Q: A lysine on a loop of the target, a sucrase/ferredoxin-like protein, sits ringed by side chains from a 63-residue minibinder. What does the interface around it look like?

The target sequence, possibly one domain of the protein, is: MRQFCTDHAIACGEPLTGTAALAERHLFVRWPKGQWRRPRFESVGLSEELRSQMKAASGNGRYVGLVDGEHLELLSFPDASSIVPRDQEHAAALIEQWRDGTGLDGTPLRRTVLCCTDAKTDACCARYGFPVFKALAAAAPDFGIDVLQCTHIGGCHFAPSVIVMPDRQRYGRLTPANVPEFLATLARKELYLPSYKGNPALDEIEQSAEAAVRHWAQGRVDLAEIKVAQVTMHSDVKATVEVELNAERLIVRADRQSFPVYGNCRDMDAEPKDKLRWVATIA

The starting binder is: MTLYEFALEVLKGDEELADQFFAYMKKHYPHYDNEVKDYHEAMGLIIDFLVYIDYPGGFDAFA

The two are predicted to dock like this:
């Protein structure tokens, strides 16, 4: 009888908002999912030079991972550009250039939904990620959106982890049943708030407050223009966040609460660990 | 324990389905070790297989 870290996080009430991870640039190497390994840089068939450059390019705001596919290709975001390298040596050289800040000078990519299905890294990516990917892949062509399976992008216990590119919108806890509404919302250039994790340019308190105001604004305004104006820390567990909604100030209370969670399914062989999360409310 | 033995346990003793899983692994993960060294990884692969074939109820049929 196996337990899943996502089910436990939902059951204990850990909030999804405030959890958008910051990675400013993403590079993906197209590589068959059957060859992915943990860690992803040890995937079958990657040359020493290519894996070395992938490893060296990761970190400092950069994510380097894999997307499923049979033919070697490099995909870069947020510049939304791809190149088919001549071979793995050329791929390694392009990754080195990408690391140094010169993005890819290649073919434009369409709007792309990345869905983590990295079952070998975490079983929740299989249980929740792969069904959502299948639903996305079936429905997204009607909206002109590409959908790719990707290696782990963080947030196992919020599975499925999804990024909409180049917009950089981060989502979790989608279900196959929500996929049509999710895609329709994206097609309207809106955020799908039920699964929205937050603005990754903000810190956790700010993300929680911004998301709370977005939820509050639904049905109250047609277009929500939101700016976090000020965070006032009252203690290490209480804060007030002033948020502008269409130039009007709202006061958001943020309280730091403890949630006994597992960060990933492998952690479930031990006791859960207390995770402190900011929970935002509007009076 | 072997991958087959683990899969058989997860699949509640369904030998035909475990055989199908093993064929799936040979086709899609041909370099995967027959000995289970990481049970979380193996679980993820069994679940991937069930989703891949659209098994009725998916993993919930065995939960």
């Amino acid at each position: 009888m196996r337990q899943f870290c996502t089910d436990h996080a939902i059951a204990c009430g850990e909030p999804l908002t405030g959890t958008a991870a910051l990675a400013e640039r993403h590079l993906f190497v197209r590589w068959p999912k059957g060859q992915w390994r943990r860690p992803r840089f040890e995937s079958v068939g990657l040359s020493e030079e290519l894996r070395s450059q992938m490893k060296a390019a990761s970190g400092n705001g950069r994510y380097v991972g894999l997307v499923d596919g049979e033919h070697l290709e490099l995909l870069s975001f947020p510049d939304a550009s791809s190149i088919v390298p001549r071979d793995q040596e050329h791929a390694a050289a392009l990754i080195e250039q990408w690391r140094d800040g010169t993005g890819l000078d290649g073919t434009p990519l369409r709007r792309t939904v990345l869905c983590c299905t990295d079952a070998k890294t975490d079983a929740c990516c299989a249980r929740y990620g792969f069904p959502v990917f299948k639903a996305l892949a079936a429905a997204a062509p009607d909206f002109g959106i590409d959908v790719l399976q990707c290696t782990h992008i963080g947030g196992c216990h919020f599975a499925p982890s999804v990024i909409v590119m180049p917009d950089r919108q981060r989502y979790g806890r989608l279900t196959p049943a929500n996929v049509p509404e999710f895609l329709a919302t994206l097609a309207r250039k809106e955020l799908y708030l039920p699964s929205y994790k937050g603005n990754p340019a903000l810190d956790e308190i700010e993300q929680s407050a911004e998301a709370a105001v977005r939820h509050w604004a639904q049905g109250r305004v047609d277009l929500a223009e939101i700016k976090v104006a000020q965070v006032t820390m009252h203690s290490d567990v209480k804060a007030t966040v002033e948020v502008e909604l269409n130039a009007e100030r709202l006061i958001v209370r943020a309280d730091r609460q403890s949630f006994p969670v597992y960060g990933n399914c492998r952690d479930m062989d031990a006791e859960p660990k207390d995770k402190l999360r900011w929970v935002a409310t509007i009076a | 324990m072997t991958l087959y033995e683990f899969a058989l346990e997860v699949l509640k003793g369904d030998e035909e389905l475990a055989d199908q899983f093993f064929a799936y692994m040979k086709k899609h993960y041909p370099h995967y070790d027959n000995e289970v060294k990481d049970y979380h990884e193996a679980m993820g692969l069994i679940i991937d297989f069930l989703v891949y074939i659209d098994y009725p109820g998916g993993f919930d049929a065995f939960a």

A: That is target Lys120, and binder Tyr29, Tyr32, Glu41 and Leu45 lie against it. The binder's third helix also runs across target Phe4 and Phe130, while binder aspartates pair with nearby lysines and arginines. All the structures are predictions, and each verdict on binding is computed from their interfaces, not measured.

Q: What happens with Val51Leu in the binder?

A: Val51, on the third helix, rests against target Phe130 and Pro131 and makes a backbone hydrogen bond to Lys134. The mutant is a poorer predicted binder, and it cannot be placed reliably on the target. Leucine may reach too far for this spot.

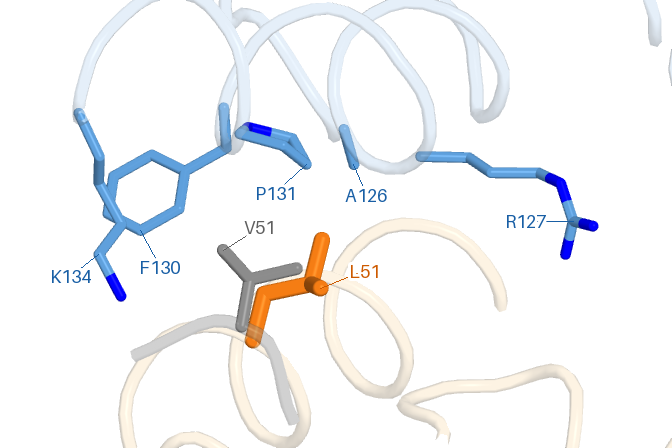
Val51Leu, with the old side chain in gray, the new one in orange, and target residues including Phe130, Pro131 and Lys134 in blue. Dashes in these pictures mark polar contacts in a single prediction; the text follows the consensus of the predictions, so the two can differ.

Q: And Phe59Ile?

A: Binder Phe59 lies in a loop and touches target Phe4. Predicted affinity rises, so this mutant becomes the parent sequence, the one on which further substitutions are made. Ile59 meets both Phe4 and Arg2 of the target, and binder Tyr52 gains a backbone hydrogen bond to target Lys134. A smaller hydrophobic group may let the loop settle more comfortably.

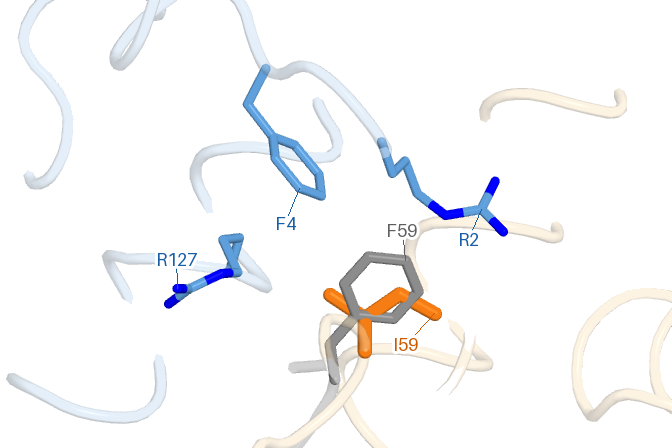
Phe59Ile beside target Arg2, Phe4 and Arg127.

Q: What does Leu45Gly do?

A: Leu45 belongs to the third helix and leans on target Lys120. The predicted effect is negative. Glycine only grazes target Ala119, and the links from binder Asp38, His40 and Tyr52 to target Arg38, Asp269 and Phe130, respectively, disappear. Removing the side chain probably both costs packing and loosens the helix.

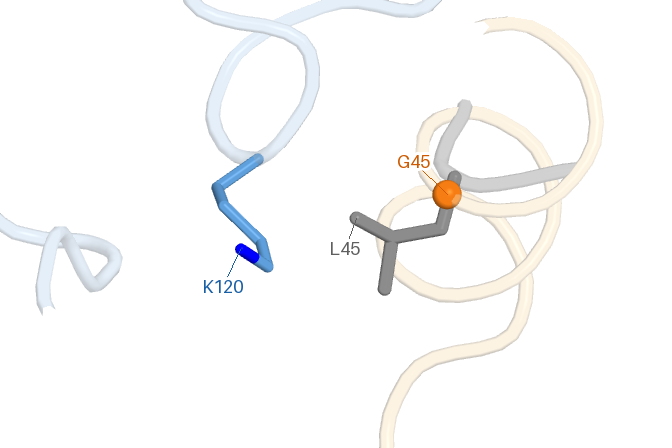
Leu45Gly next to target Lys120.

Q: How does Ile47Leu fare?

A: Ile47, midway along that helix, nestles among target Phe4, Ala126 and Arg127. This mutant is predicted to bind far worse, and no dependable bound arrangement emerges. The two side chains are isomers, which suggests that the position of the branch matters here, beyond hydrophobicity alone.

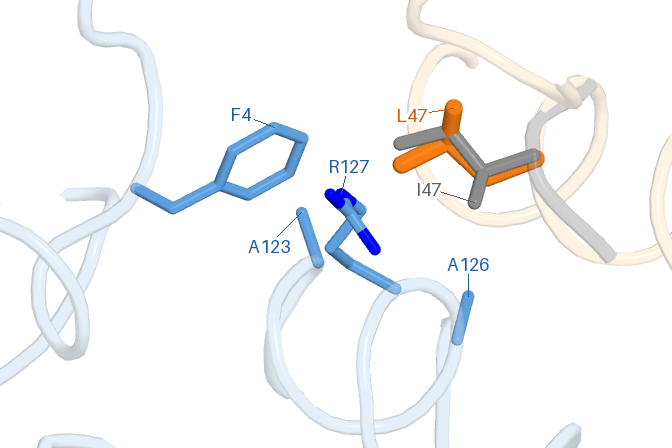
Ile47Leu among target Phe4, Ala123, Ala126 and Arg127.

Q: What about Glu41Leu?

A: Binder Glu41 lies along target Lys120. With leucine there, predicted affinity falls sharply. The binder's placement is too uncertain to read contacts from, but losing a negative charge beside a lysine is a plausible cause.

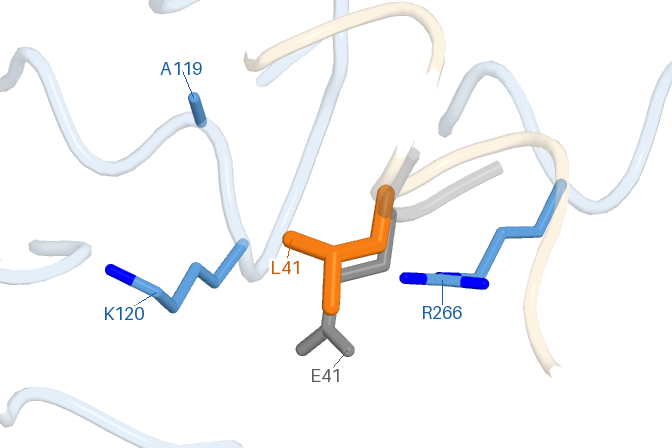
Glu41Leu near target Ala119, Lys120 and Arg266.

Q: And Glu41Asp, at the same position?

A: This shortens the side chain touching target Lys120 by one carbon and keeps its charge. The mutant is much less likely to bind, by the model, and has no convincing fit on the target. Charge alone seems insufficient; glutamate's reach, or its greater preference for helices, may also count.

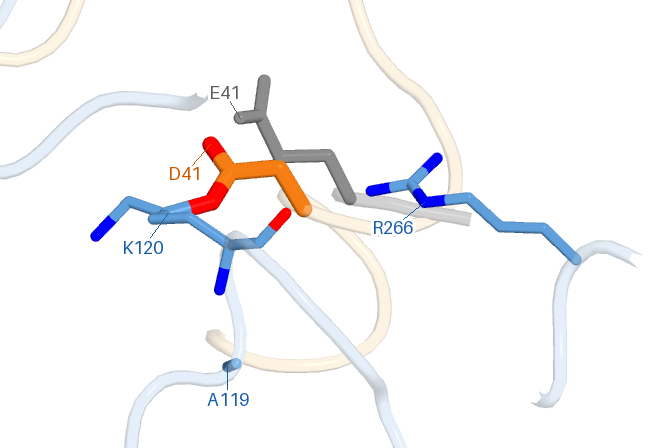
Glu41Asp with target Ala119, Lys120 and Arg266.

Q: What comes of Val51Arg?

A: In the parent sequence, valine still sits against target Phe130 and Pro131. The predicted effect is strongly negative, leaving no trustworthy complex. Arginine would bring length and positive charge to a hydrophobic patch beside target Lys134. Taken with the leucine result, this suggests there is room only for a compact side chain.

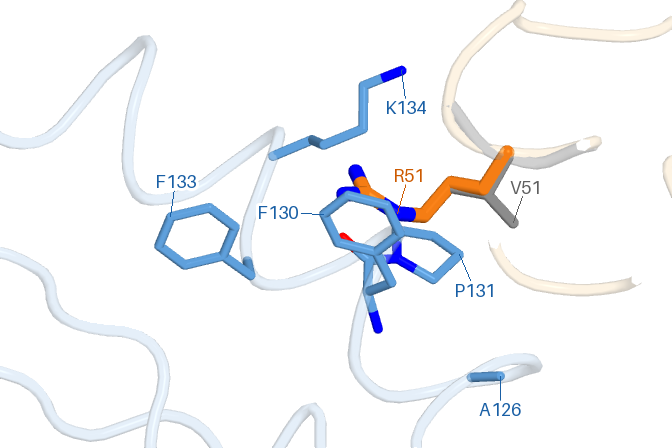
Val51Arg laid onto the parent sequence's pose, near target Phe130, Pro131 and Lys134.

Q: How about Glu41His?

A: A ring replaces the glutamate alongside target Lys120. The result is a far poorer predicted binder, whose position on the target is unresolved. Leucine, aspartate and histidine all lack glutamate's combination of length and negative charge, which may be what this site requires.

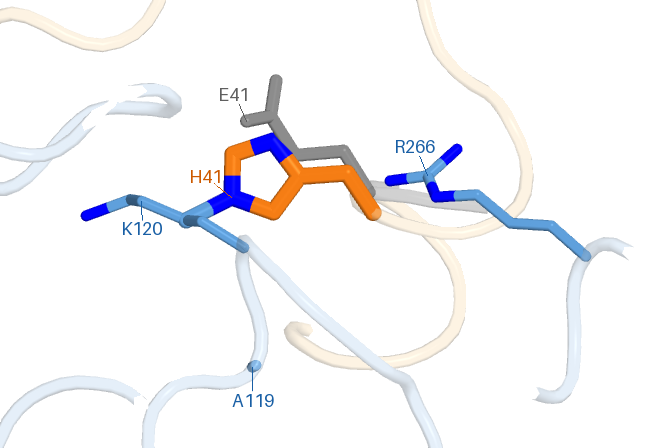
Glu41His beside target Ala119, Lys120 and Arg266.

Q: What does His40Glu do?

A: His40, near the start of the third helix, contacts target Arg266 and hydrogen-bonds to Asp269. Predicted affinity falls steeply, and the model settles on no clear binding mode. Although a carboxylate could pair with the arginine, repulsion from the aspartate may outweigh that.

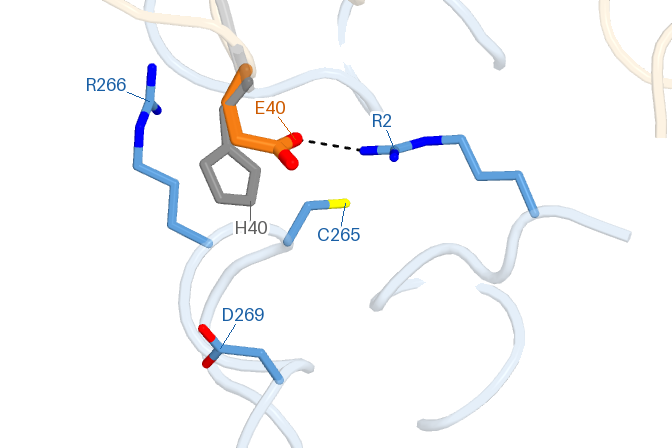
His40Glu near target Arg2, Cys265, Arg266 and Asp269.

Q: And Asp38Val?

A: Asp38, in the loop before that helix, forms salt bridges with target Arg38 and Arg266. The mutant is predicted to bind worse. Valine merely brushes target Arg266 and Asp269, and the binder shifts. Its Tyr39 and His40 pick up contacts with target Arg2 and Gln3, but His40 leaves Arg266 and Asp269, and binder His31 loses a backbone hydrogen bond to target Arg37. The salt bridges probably help hold the binder in register.

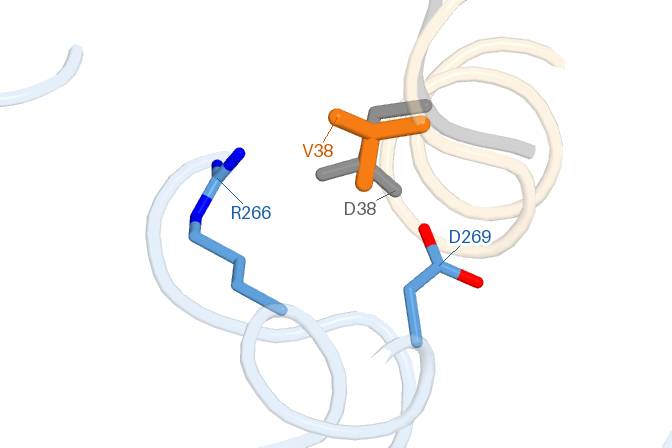
Asp38Val, with the old binder laid onto the new pose, beside target Arg266 and Asp269.

Q: What happens with Met43Phe?

A: Met43, on the third helix, touches target Arg2. This mutant is a far better predicted binder and becomes the parent sequence. Phe43 keeps that contact and also reaches target Phe4 and Ala123. Binder Asp48 now meets target Ala119, although the backbone hydrogen bond from binder His31 to target Arg37 goes. The broad, rigid ring likely fills a hydrophobic space that methionine leaves partly open.

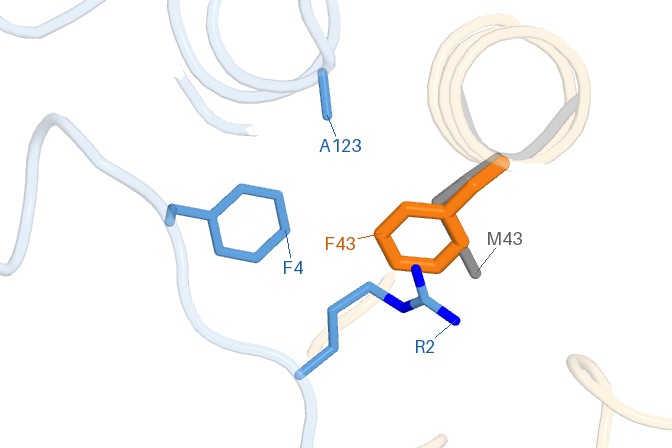
Met43Phe among target Arg2, Phe4 and Ala123.

Q: How does His40Gln compare with that?

A: In this parent sequence, His40 rests on target Arg266. Glutamine makes the design less likely to bind, by the model. It touches the same arginine, so the contacts do not explain the difference; perhaps a flat ring lies against arginine better than a flexible amide does.

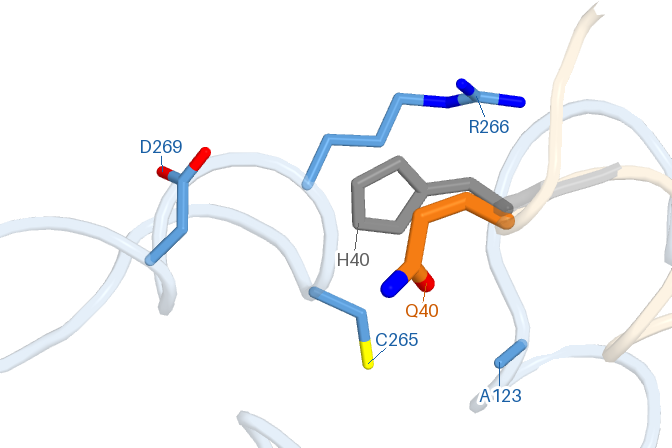
His40Gln with target Ala123, Cys265, Arg266 and Asp269.

Q: And His40Asn?

A: A shorter amide replaces the same histidine against target Arg266. The predicted effect is large and negative. Asn40 still touches the arginine, and binder Ala63 picks up target Met1, but binder Phe43 loses target Ala123. Since glutamate, glutamine and asparagine all fall short, histidine's shape may help seat this end of the helix.

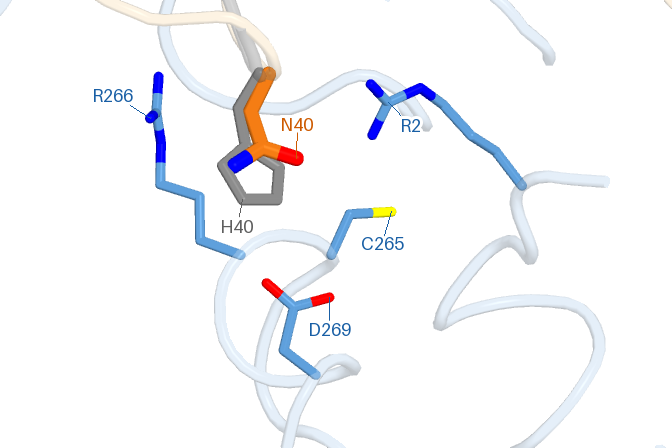
His40Asn beside target Arg2, Cys265, Arg266 and Asp269.

Q: What about Gly44Pro?

A: Gly44, within the third helix, only skims target Ala119, Ala123 and Ala126. Predicted affinity falls. Proline makes fuller contact with Ala119 and Ala123, but binder Phe43 loses Ala123, and binder Asp48 trades Ala119 for Ala126. Proline may crowd this close approach or distort the helix, since it has no backbone amide hydrogen to donate.

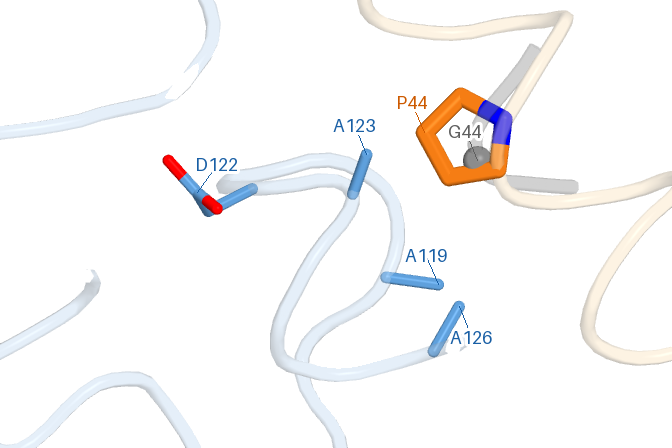
Gly44Pro facing target Ala119, Asp122, Ala123 and Ala126.

Q: How does Ile47Tyr turn out?

A: This replaces the isoleucine lodged against target Phe4, Ala126 and Arg127. By the model, the mutant is far less likely to bind, and it has no well-defined place on the target. Tyrosine is probably too bulky, and together with the leucine result this points to a space closely matched to isoleucine.

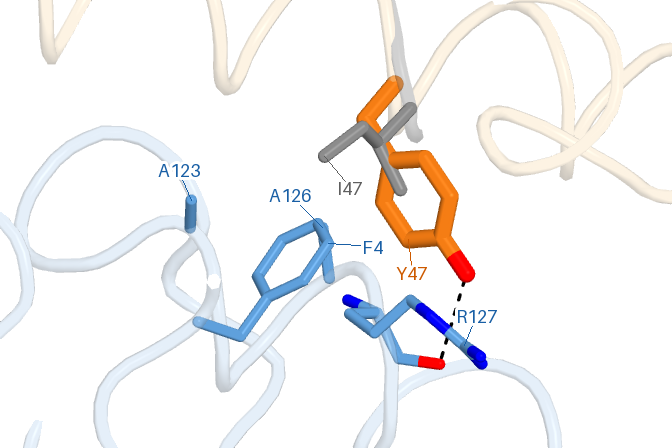
Ile47Tyr amid target Phe4, Ala123, Ala126 and Arg127.

Q: What does Asp48Glu do?

A: Binder Asp48 forms a salt bridge with target Lys33 and touches Ala119 and Phe130. The predicted effect is positive, and the substitution joins the parent sequence. Glu48 has the same partners, so the contacts alone give no reason. Its extra carbon may ease the reach to the lysine, and glutamate generally suits a helix better.

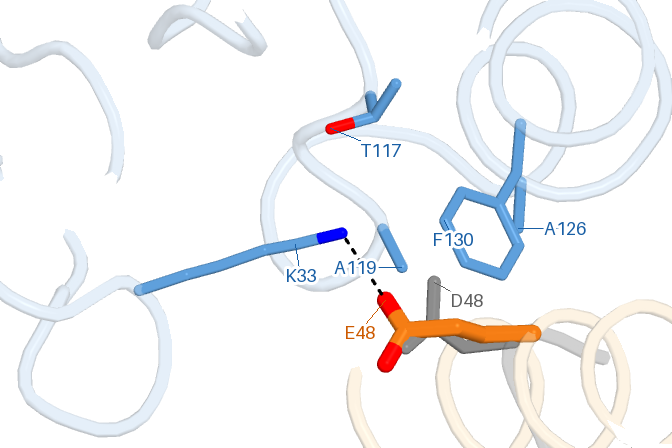
Asp48Glu near target Lys33, Ala119 and Phe130.

Q: And Ala61Asp?

A: Ala61 sits in the binder's C-terminal loop, with no consistent target contact. The mutant is predicted to bind worse. Aspartate finds no steady partner either; binder His40 gains a hydrogen bond to target Asp269, while binder Ile59 comes off target Phe4. The effect may be indirect, with the added charge rearranging the loop.

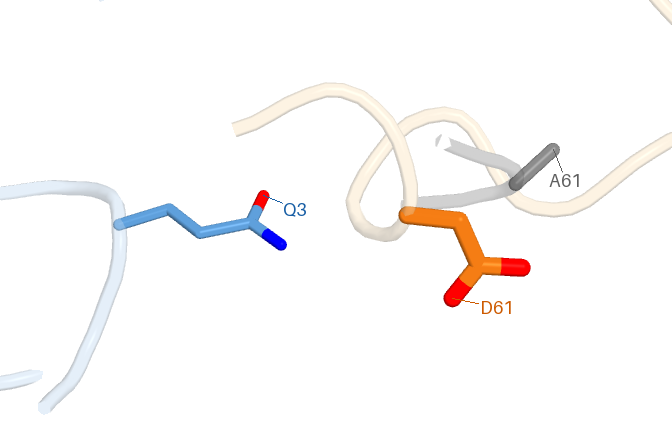
Ala61Asp, with the old binder laid onto the new pose, and target Gln3.

Q: Which design ranks highest overall?

A: The one carrying Met43Phe + Asp48Glu + Phe59Ile. It is a far better predicted binder than the starting design, and its interface is modelled with confidence.

Its sequence is: MTLYEFALEVLKGDEELADQFFAYMKKHYPHYDNEVKDYHEAFGLIIEFLVYIDYPGGIDAFA

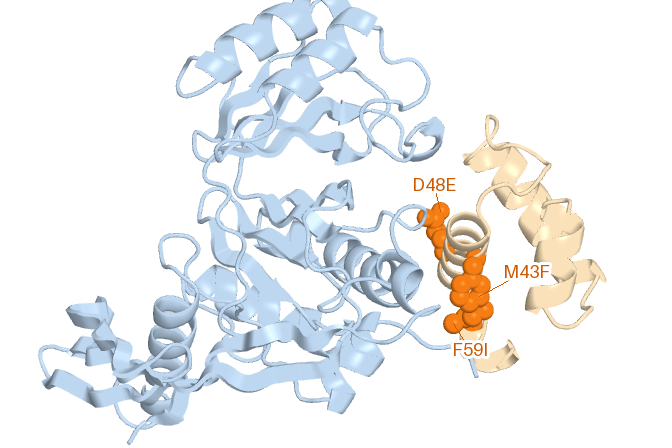
The whole final complex, with the target in pale blue, the binder in pale orange, and the side chains that differ from the start as orange spheres.

Q: So what does this target want from a binder?

A: The predictions favor a helix with closely fitted hydrophobic side chains: an aromatic ring at binder position 43 against target Arg2, Phe4 and Ala123, isoleucine at 47 against Phe4, Ala126 and Arg127, and compact valine at 51 against Phe130 and Pro131. In the following loop, isoleucine at 59 is preferred to phenylalanine beside target Phe4. Target Lys120 stays enclosed by binder Tyr29, Tyr32, Glu41 and Leu45, and histidine at 40 is the best of the residues tried against target Arg266.

Around that core, the predictions favor acidic side chains that reach a basic partner: binder Asp38 with target Arg38 and Arg266, and binder Glu48 with target Lys33. Binder Asp54 and Asp60 pair with target Lys134 and Arg127 too, though no mutant tests them. The predictions argue against larger side chains at 47 or 51, proline at 44, glycine at 45, and added negative charge at 40 or 61. Even substitutions that look conservative, such as Ile47Leu and Glu41Asp, carry a large predicted cost.